A tyrosine in a loop of the target, the Activator of Hsp90 ATPase homologue 1/2-like C-terminal domain-containing protein from Bacteroidota, lies at the center of the site covered by a 76-residue minibinder. All structures and outcomes described here are computed predictions, not measurements.

Target sequence: METPLNIENEILISAPVAAVWDILTNPEKTVLYMYGCVVVSEWKPGDSILWIGSQDDVTYVKGEIVEIDPGHKLVYTVIDPQGKYPDIPENYLTVTYTLAQDGDKTMLKVTQGDYAKVAEGEKRYKESESQGGWQSVLDAVKELAEA

Starting binder: SLEEEFEDLYEEVKGLPKEEAKKAIREFIQKQMAKYGPSGDFSFRKYLYEEAKRIAKELDLVENSIELYKLLDGLD

Backbone model:
Amino acid sequence: METPLNIENEILISAPVAAVWDILTNPEKTVLYMYGCVVVSEWKPGDSILWIGSQDDVTYVKGEIVEIDPGHKLVYTVIDPQGKYPDIPENYLTVTYTLAQDGDKTMLKVTQGDYAKVAEGEKRYKESESQGGWQSVLDAVKELAEA
Amino acid sequence: SLEEEFEDLYEEVKGLPKEEAKKAIREFIQKQMAKYGPSGDFSFRKYLYEEAKRIAKELDLVENSIELYKLLDGLD
């Protein structure tokens, strides 16, 4: 079995976990750091999650909610619905947010993977890693939470 | 190339009043999205936003990333 390939990024945010959680799950907030995309979901395990361009209504990312513990953890799957890889379970990546109180701050961690199991996964992992993974998004989340 | 178009944009806007520079950047991004947006390419969208952010910050047109995203999305 191959070693897992996950993008992993983290950031310490001077804000309560509830505020960070709202930023991660509120479409009025996600548009401010997720490249103009709003998140759409009913927020229950098994429900869909969509990332939709607010101005063009194009779905750029789709998946399912796997696990949700408000203020603490969100796990969802993702695939590019216009992408070149077949829409089958084996080609979905998993995104995990974890939030932990660190004093009066929030430690936010994000992972995306396992690239070892998806089509062209090693190539896609290296491309994402070379561009910083989730770091630019996390920086913007921090800016928003601390504003 | 798109890189060259961003260099042309930078040269165009660096001599403009701030509000006109902001408008030009937004209009450029909207044109690129109209030209290529139907492809559904999220990486392309990320590239456009990150380059617009670089130019706007370099020219001191916005104070932060949030102000930029509001500008690009018509939320200002």

The binder's third helix surrounds this tyrosine, target Tyr35, with Phe42, Arg45, Lys46, Tyr49 and Glu50. Its fourth helix lies against target Leu32 and Leu144 and hydrogen-bonds to target Gln55 and Glu143. Each mutant is made from, and compared with, the best design so far, called the parent.

For the mutant with phenylalanine 42 to isoleucine, predicted affinity holds steady. Phe42 rests against target Met34, Tyr35, Cys37 and Tyr60, while isoleucine keeps both tyrosines and exchanges the others for Val61. Elsewhere, binder Tyr69 gains a hydrogen bond to the backbone of target Tyr33, and binder Asp73 loses its bond to target Gln55. A branched hydrocarbon appears adequate here, but the replacement is not kept.

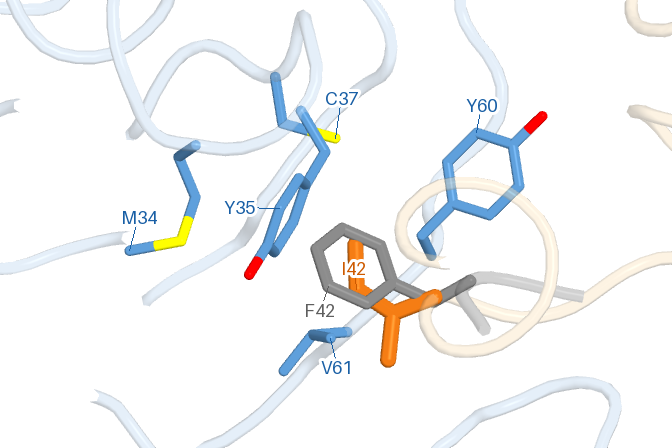
Phenylalanine 42 to isoleucine, with the old side chain in gray, the new one in orange, and target Met34, Tyr35, Cys37, Tyr60 and Val61 in blue. These views use one predicted model apiece and draw its polar contacts as dashes; the text follows the consensus of the predictions, so the two can differ.

The prediction for tyrosine 49 to glutamine with glutamate 50 to serine is a large loss in affinity. In the parent, both helix 3 residues touch target Tyr35, and Tyr49 also covers target Gly36. The mutant cannot be placed reliably on the target. Smaller polar side chains may cover this loop poorly, although the two effects cannot be separated.

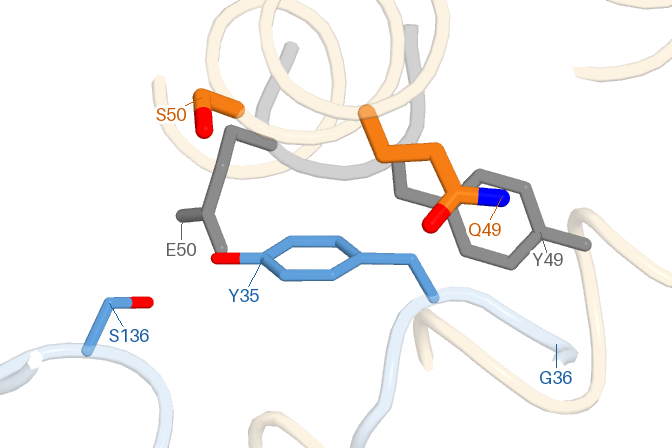
Tyrosine 49 to glutamine and glutamate 50 to serine, near target Tyr35, Gly36 and Ser136.

In terms of modelled binding, glycine 37 to arginine with phenylalanine 42 to isoleucine is neither a gain nor a loss. Binder Gly37, in a loop, only grazes target Tyr60, whereas arginine reaches target Val58 and Gln82. Ile42 sits as it does alone, and binder Ile66 loses contact with target Leu32. The added reach brings no evident benefit, and the parent stays.

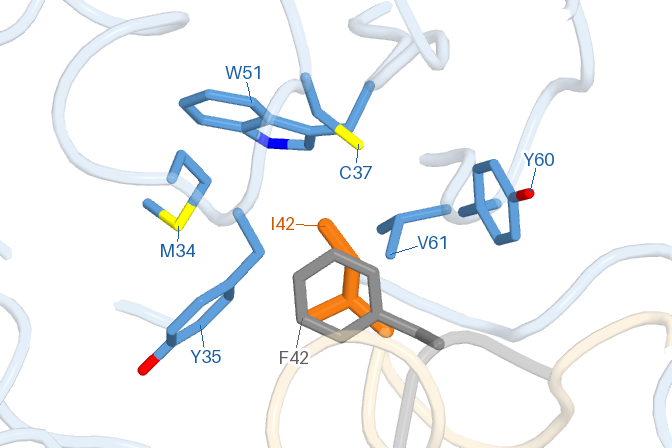
Phenylalanine 42 to isoleucine, among target Met34, Tyr35, Cys37, Trp51, Tyr60 and Val61.

Phenylalanine 42 to tryptophan with tyrosine 49 to leucine: predicted binding deteriorates sharply. The original rings both contact target Tyr35, and the mutant has no dependable bound structure. The indole may be too bulky, or leucine may be a poor substitute for a flat ring over target Gly36.

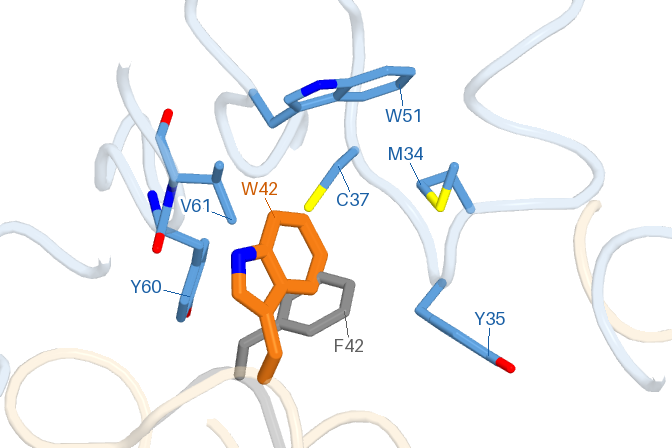
Phenylalanine 42 to tryptophan, overlaid on the parent's pose near target Tyr35, Trp51 and Tyr60.

If tyrosine 49 to leucine is combined with leucine 72 to glutamine, binding is expected to be far poorer. No trustworthy complex emerges. Leu72, in helix 4, bonds to target Gln55 through its backbone, which glutamine could also do in principle. Suspicion therefore falls on the loss of the Tyr49 ring, though this mutant does not isolate it.

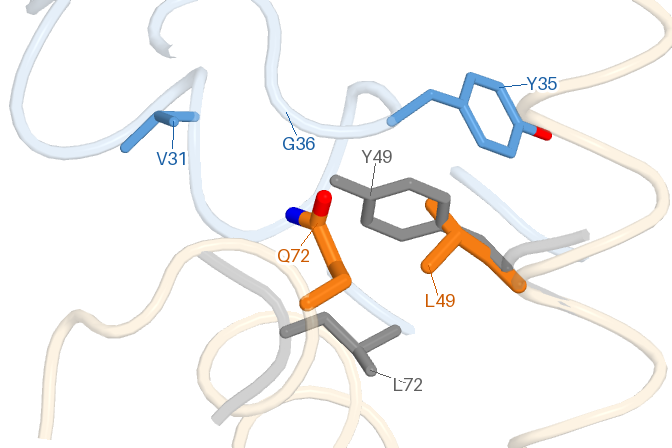
Tyrosine 49 to leucine and leucine 72 to glutamine, with target Val31, Tyr35 and Gly36.

For the phenylalanine 42 to serine mutant, computed affinity declines steeply. This replacement alone leaves the binder's position uncertain. A small hydroxyl side chain presumably cannot stand in for a ring against the aromatic and sulfur-containing patch of target Met34, Tyr35, Cys37 and Tyr60.

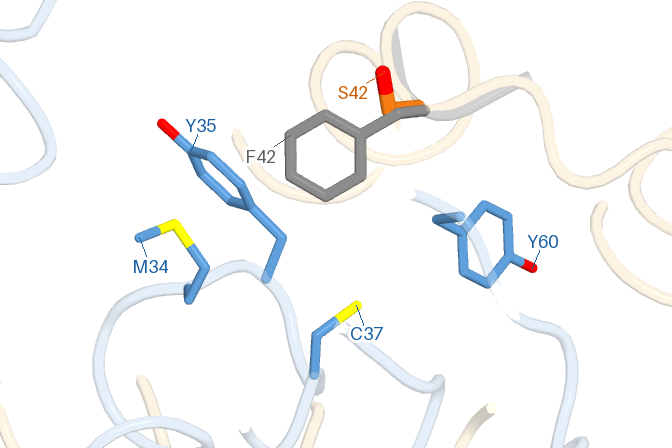
Phenylalanine 42 to serine, overlaid on the parent's pose with target Met34, Tyr35, Cys37 and Tyr60.

The prediction for aspartate 41 to glutamate with tyrosine 49 to glutamine is a large loss in affinity. Asp41, in a binder loop, only brushes target Tyr60, and glutamate preserves its charge. Like the other mutants lacking Tyr49, this one finds no reliable placement, which suggests that the ring's packing on target Tyr35 and Gly36 matters.

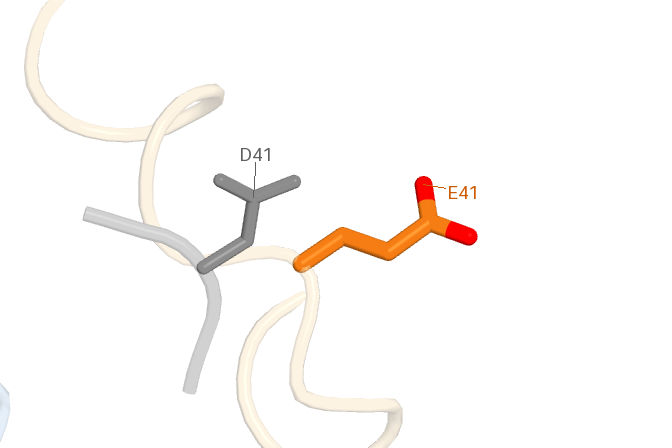
Aspartate 41 to glutamate, overlaid on the parent's pose, with no target residue near enough to draw.

In terms of predicted binding, phenylalanine 42 to glycine is a step backward. The ring's packing gives way to a faint contact with target Asp80, and binder Asp73 loses its hydrogen bond to target Gln55. This fits a need for nonpolar bulk at position 42, although the contacts do not explain why glycine costs less than serine.

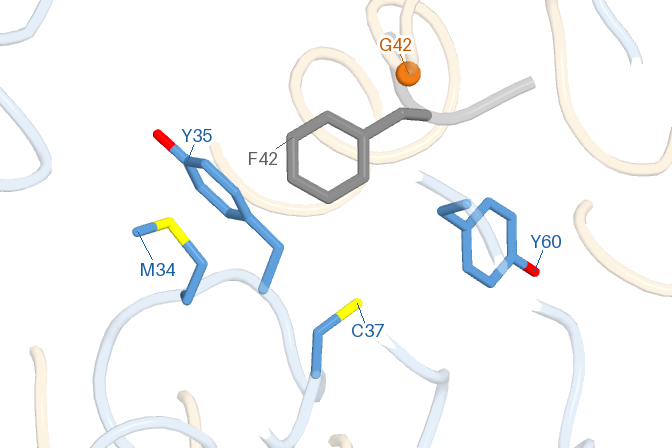
Phenylalanine 42 to glycine, beside target Met34, Tyr35, Cys37 and Tyr60.

Leucine 75 to glutamine: modelled binding holds steady. Leu75, in the binder's terminal loop, leans on target Val31, while glutamine makes no lasting contact. Binder Tyr69 gains a hydrogen bond to the backbone of target Tyr33. The leucine contact seems dispensable, and the starting design remains the parent.

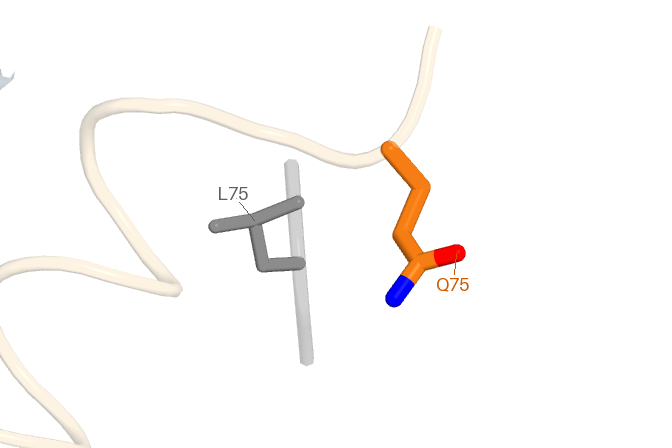
Leucine 75 to glutamine, with the parent overlaid on the mutant's pose and no target residue near enough to draw.

If tyrosine 69 is changed to alanine, binding is expected to be far better. Tyr69, in helix 4, contacts target Leu32 and Tyr33. Alanine keeps only Leu32, and binder Leu75 loses its packing against target Val31, so the contacts alone do not explain the gain. One possibility is that a small, helix-favoring residue lets helix 4 settle more comfortably on the target. This mutant becomes the parent.

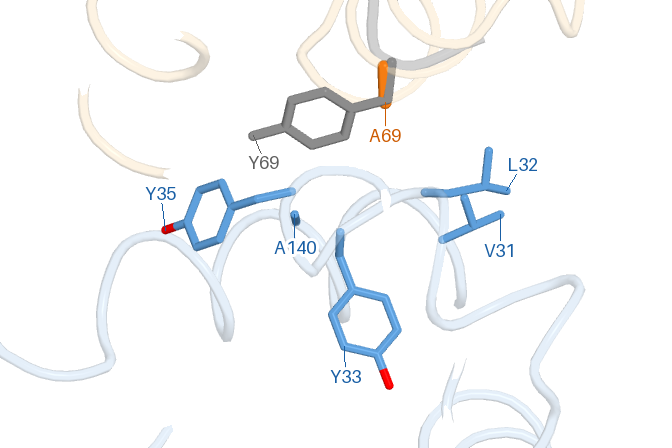
Tyrosine 69 to alanine, with target Val31, Leu32, Tyr33, Tyr35 and Ala140.

For the mutant with arginine 45 to leucine and leucine 72 to tyrosine, predicted affinity declines greatly. Arg45, in helix 3, forms a salt bridge with target Asp56 and hydrogen bonds to target Tyr60 and the Tyr35 backbone. Leucine touches both tyrosines but supplies none of these polar links. Binder Tyr72 only skims target Gly36 and Gln55, without the former backbone bond. The binder shifts: its Phe42 leaves target Tyr35 and Tyr60 for Trp51, and its Asp41 pairs with target Arg124. Loss of the arginine's network is a plausible cause, but Tyr72 may contribute.

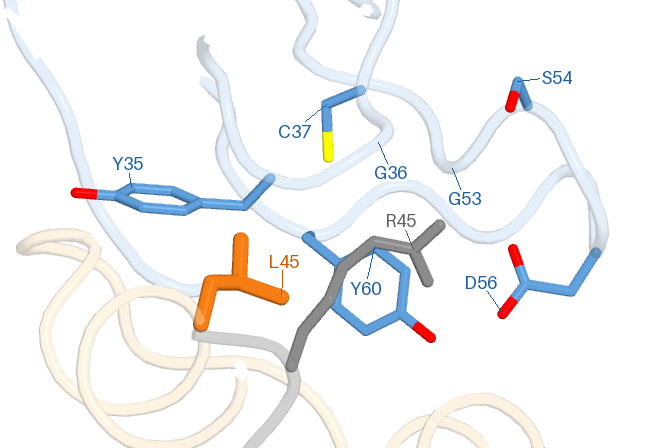
Arginine 45 to leucine, near target Tyr35, Cys37, Asp56 and Tyr60.

The prediction for serine 65 to proline with aspartate 73 to phenylalanine, both in helix 4, is much weaker binding. Ser65 hydrogen-bonds to target Glu143 through backbone and side chain, whereas proline merely rests against target Ala140 and Glu143. Phe73 lies on target Tyr35 and Gly36 and bonds to target Gln55 through its backbone instead of its side chain. Binder Tyr49 loses target Gly36, and binder Leu72 loses its bond to Gln55. The new packing apparently does not repay these losses.

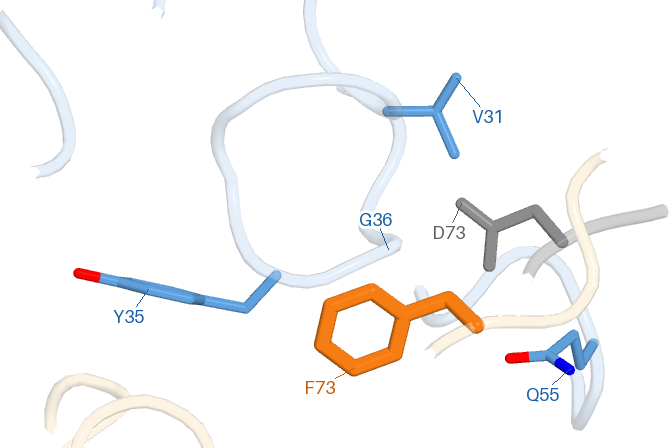
Aspartate 73 to phenylalanine, with target Val31, Tyr35, Gly36 and Gln55.

In terms of computed binding, phenylalanine 42 to tyrosine is a step back from the parent. The ring keeps target Tyr35, Tyr60 and Val61 but loses Met34, and new hydrogen bonds from binder Glu50 and Lys53 to target Ser136 do not compensate. The added hydroxyl may fit poorly in this largely nonpolar patch.

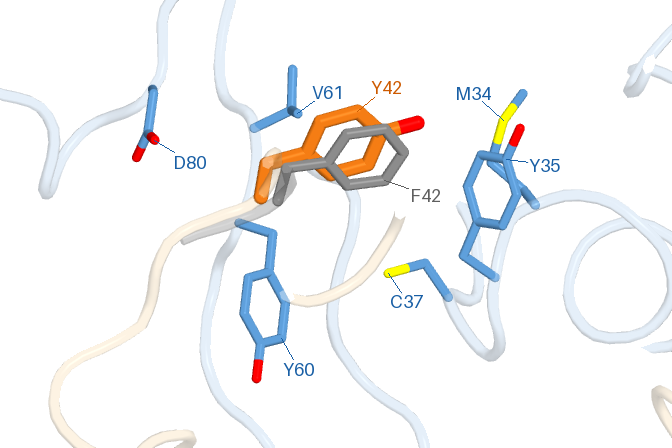
Phenylalanine 42 to tyrosine, among target Met34, Tyr35, Tyr60, Val61 and Asp80.

Lysine 46 to phenylalanine with aspartate 73 to proline: predicted binding deteriorates severely. In the parent, Lys46 of helix 3 lies along target Tyr35, and Asp73 bonds to target Gln55. The mutant has no well-defined bound position. Proline could distort helix 4, and a rigid ring could crowd Tyr35, but neither explanation is tested alone.

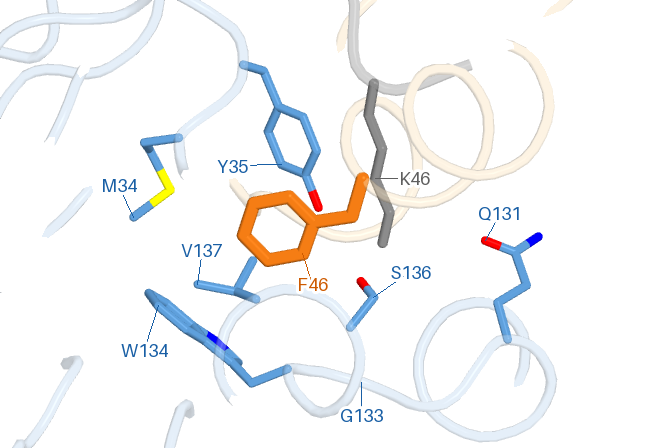
Lysine 46 to phenylalanine, near target Met34, Tyr35, Gln131, Trp134 and Ser136.

If serine 65 is changed to lysine, binding is expected to be far poorer. The parent's hydrogen bonds to target Glu143 give way to a complex too uncertain to interpret. Although lysine complements the glutamate's charge, the position seems to need the short reach and bonding geometry of serine, which proline also lacks.

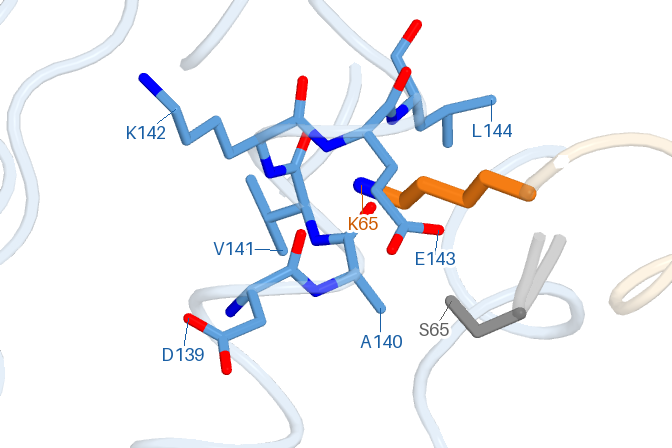
Serine 65 to lysine, overlaid on the parent's pose beside target Asp139, Ala140, Glu143 and Leu144.

For the mutant with phenylalanine 42 to glutamine and leucine 75 to proline, modelled affinity falls sharply. No credible binding arrangement is found. Leu75 has only glancing contact with target Val31 and Leu32 in this parent, so a polar amide in place of the packed Phe42 is the likelier cause, though an effect of proline is not excluded.

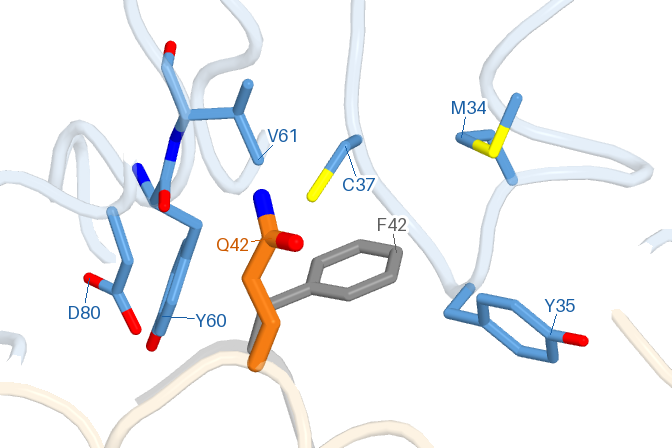
Phenylalanine 42 to glutamine, overlaid on the parent's pose with target Met34, Tyr35, Tyr60 and Val61.

The prediction for lysine 53 to methionine with aspartate 73 to glutamate is a gain in affinity. Lys53, in helix 3, scarcely reaches target Ser136, and methionine has no persistent contact. Glu73 keeps the hydrogen bond to target Gln55, adds one to Ser54 and rests against Val31. Binder Gln30 also bonds to target Gln55, while binder Phe42 and Asn64 pick up target Cys37 and Glu143, respectively. Binder Glu50 releases target Tyr35, and binder Tyr49 loses its packing against target Gly36. The longer reach of glutamate is a plausible source of the gain, but neither replacement is isolated. Both are kept.

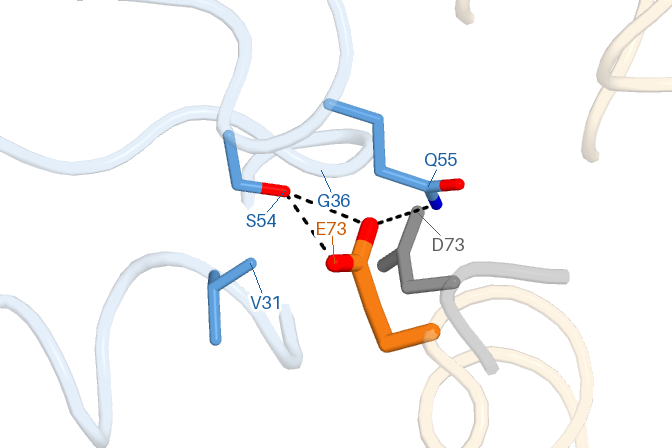
Aspartate 73 to glutamate, with target Val31, Gly36, Ser54 and Gln55.

The best design overall carries tyrosine 69 to alanine, lysine 53 to methionine and aspartate 73 to glutamate. It is predicted to bind far better than the starting design, and its interface is modelled with confidence.

Final binder: SLEEEFEDLYEEVKGLPKEEAKKAIREFIQKQMAKYGPSGDFSFRKYLYEEAMRIAKELDLVENSIELAKLLEGLD

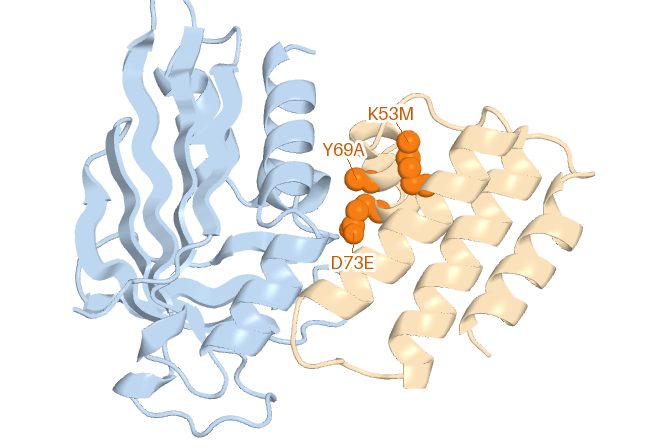
The final complex, with the target in pale blue, the binder in pale orange and the side chains that differ from the start as orange spheres.

The predictions favor a binder whose third helix encloses target Tyr35. Binder position 42 needs nonpolar bulk against target Tyr35, Tyr60 and their neighbors: phenylalanine and isoleucine serve about equally, while serine, glycine and tyrosine fare worse. Arginine at 45 links to target Asp56, Tyr60 and the Tyr35 backbone. Lysine at 46 and tyrosine at 49 also lie against Tyr35, and in the final design they bond to the backbones of target Gln131 and Gly36, respectively. Positions 45, 46 and 49 appear best left unchanged, though that evidence comes only from paired replacements.

On the fourth helix, the predictions favor serine at 65 near target Glu143, and alanine over tyrosine at 69 against target Leu32. The untested binder Ile66 provides hydrophobic packing between them. Glutamate at 73, reaching target Ser54 and Gln55, is favored in combination with methionine at 53, whereas extra contact from binder loop positions 37 and 75 seems to add little. The changes to avoid are small or polar residues at 42, lysine at 65 and, less certainly, proline in helix 4 or the exchange of polar anchors for hydrophobic contact.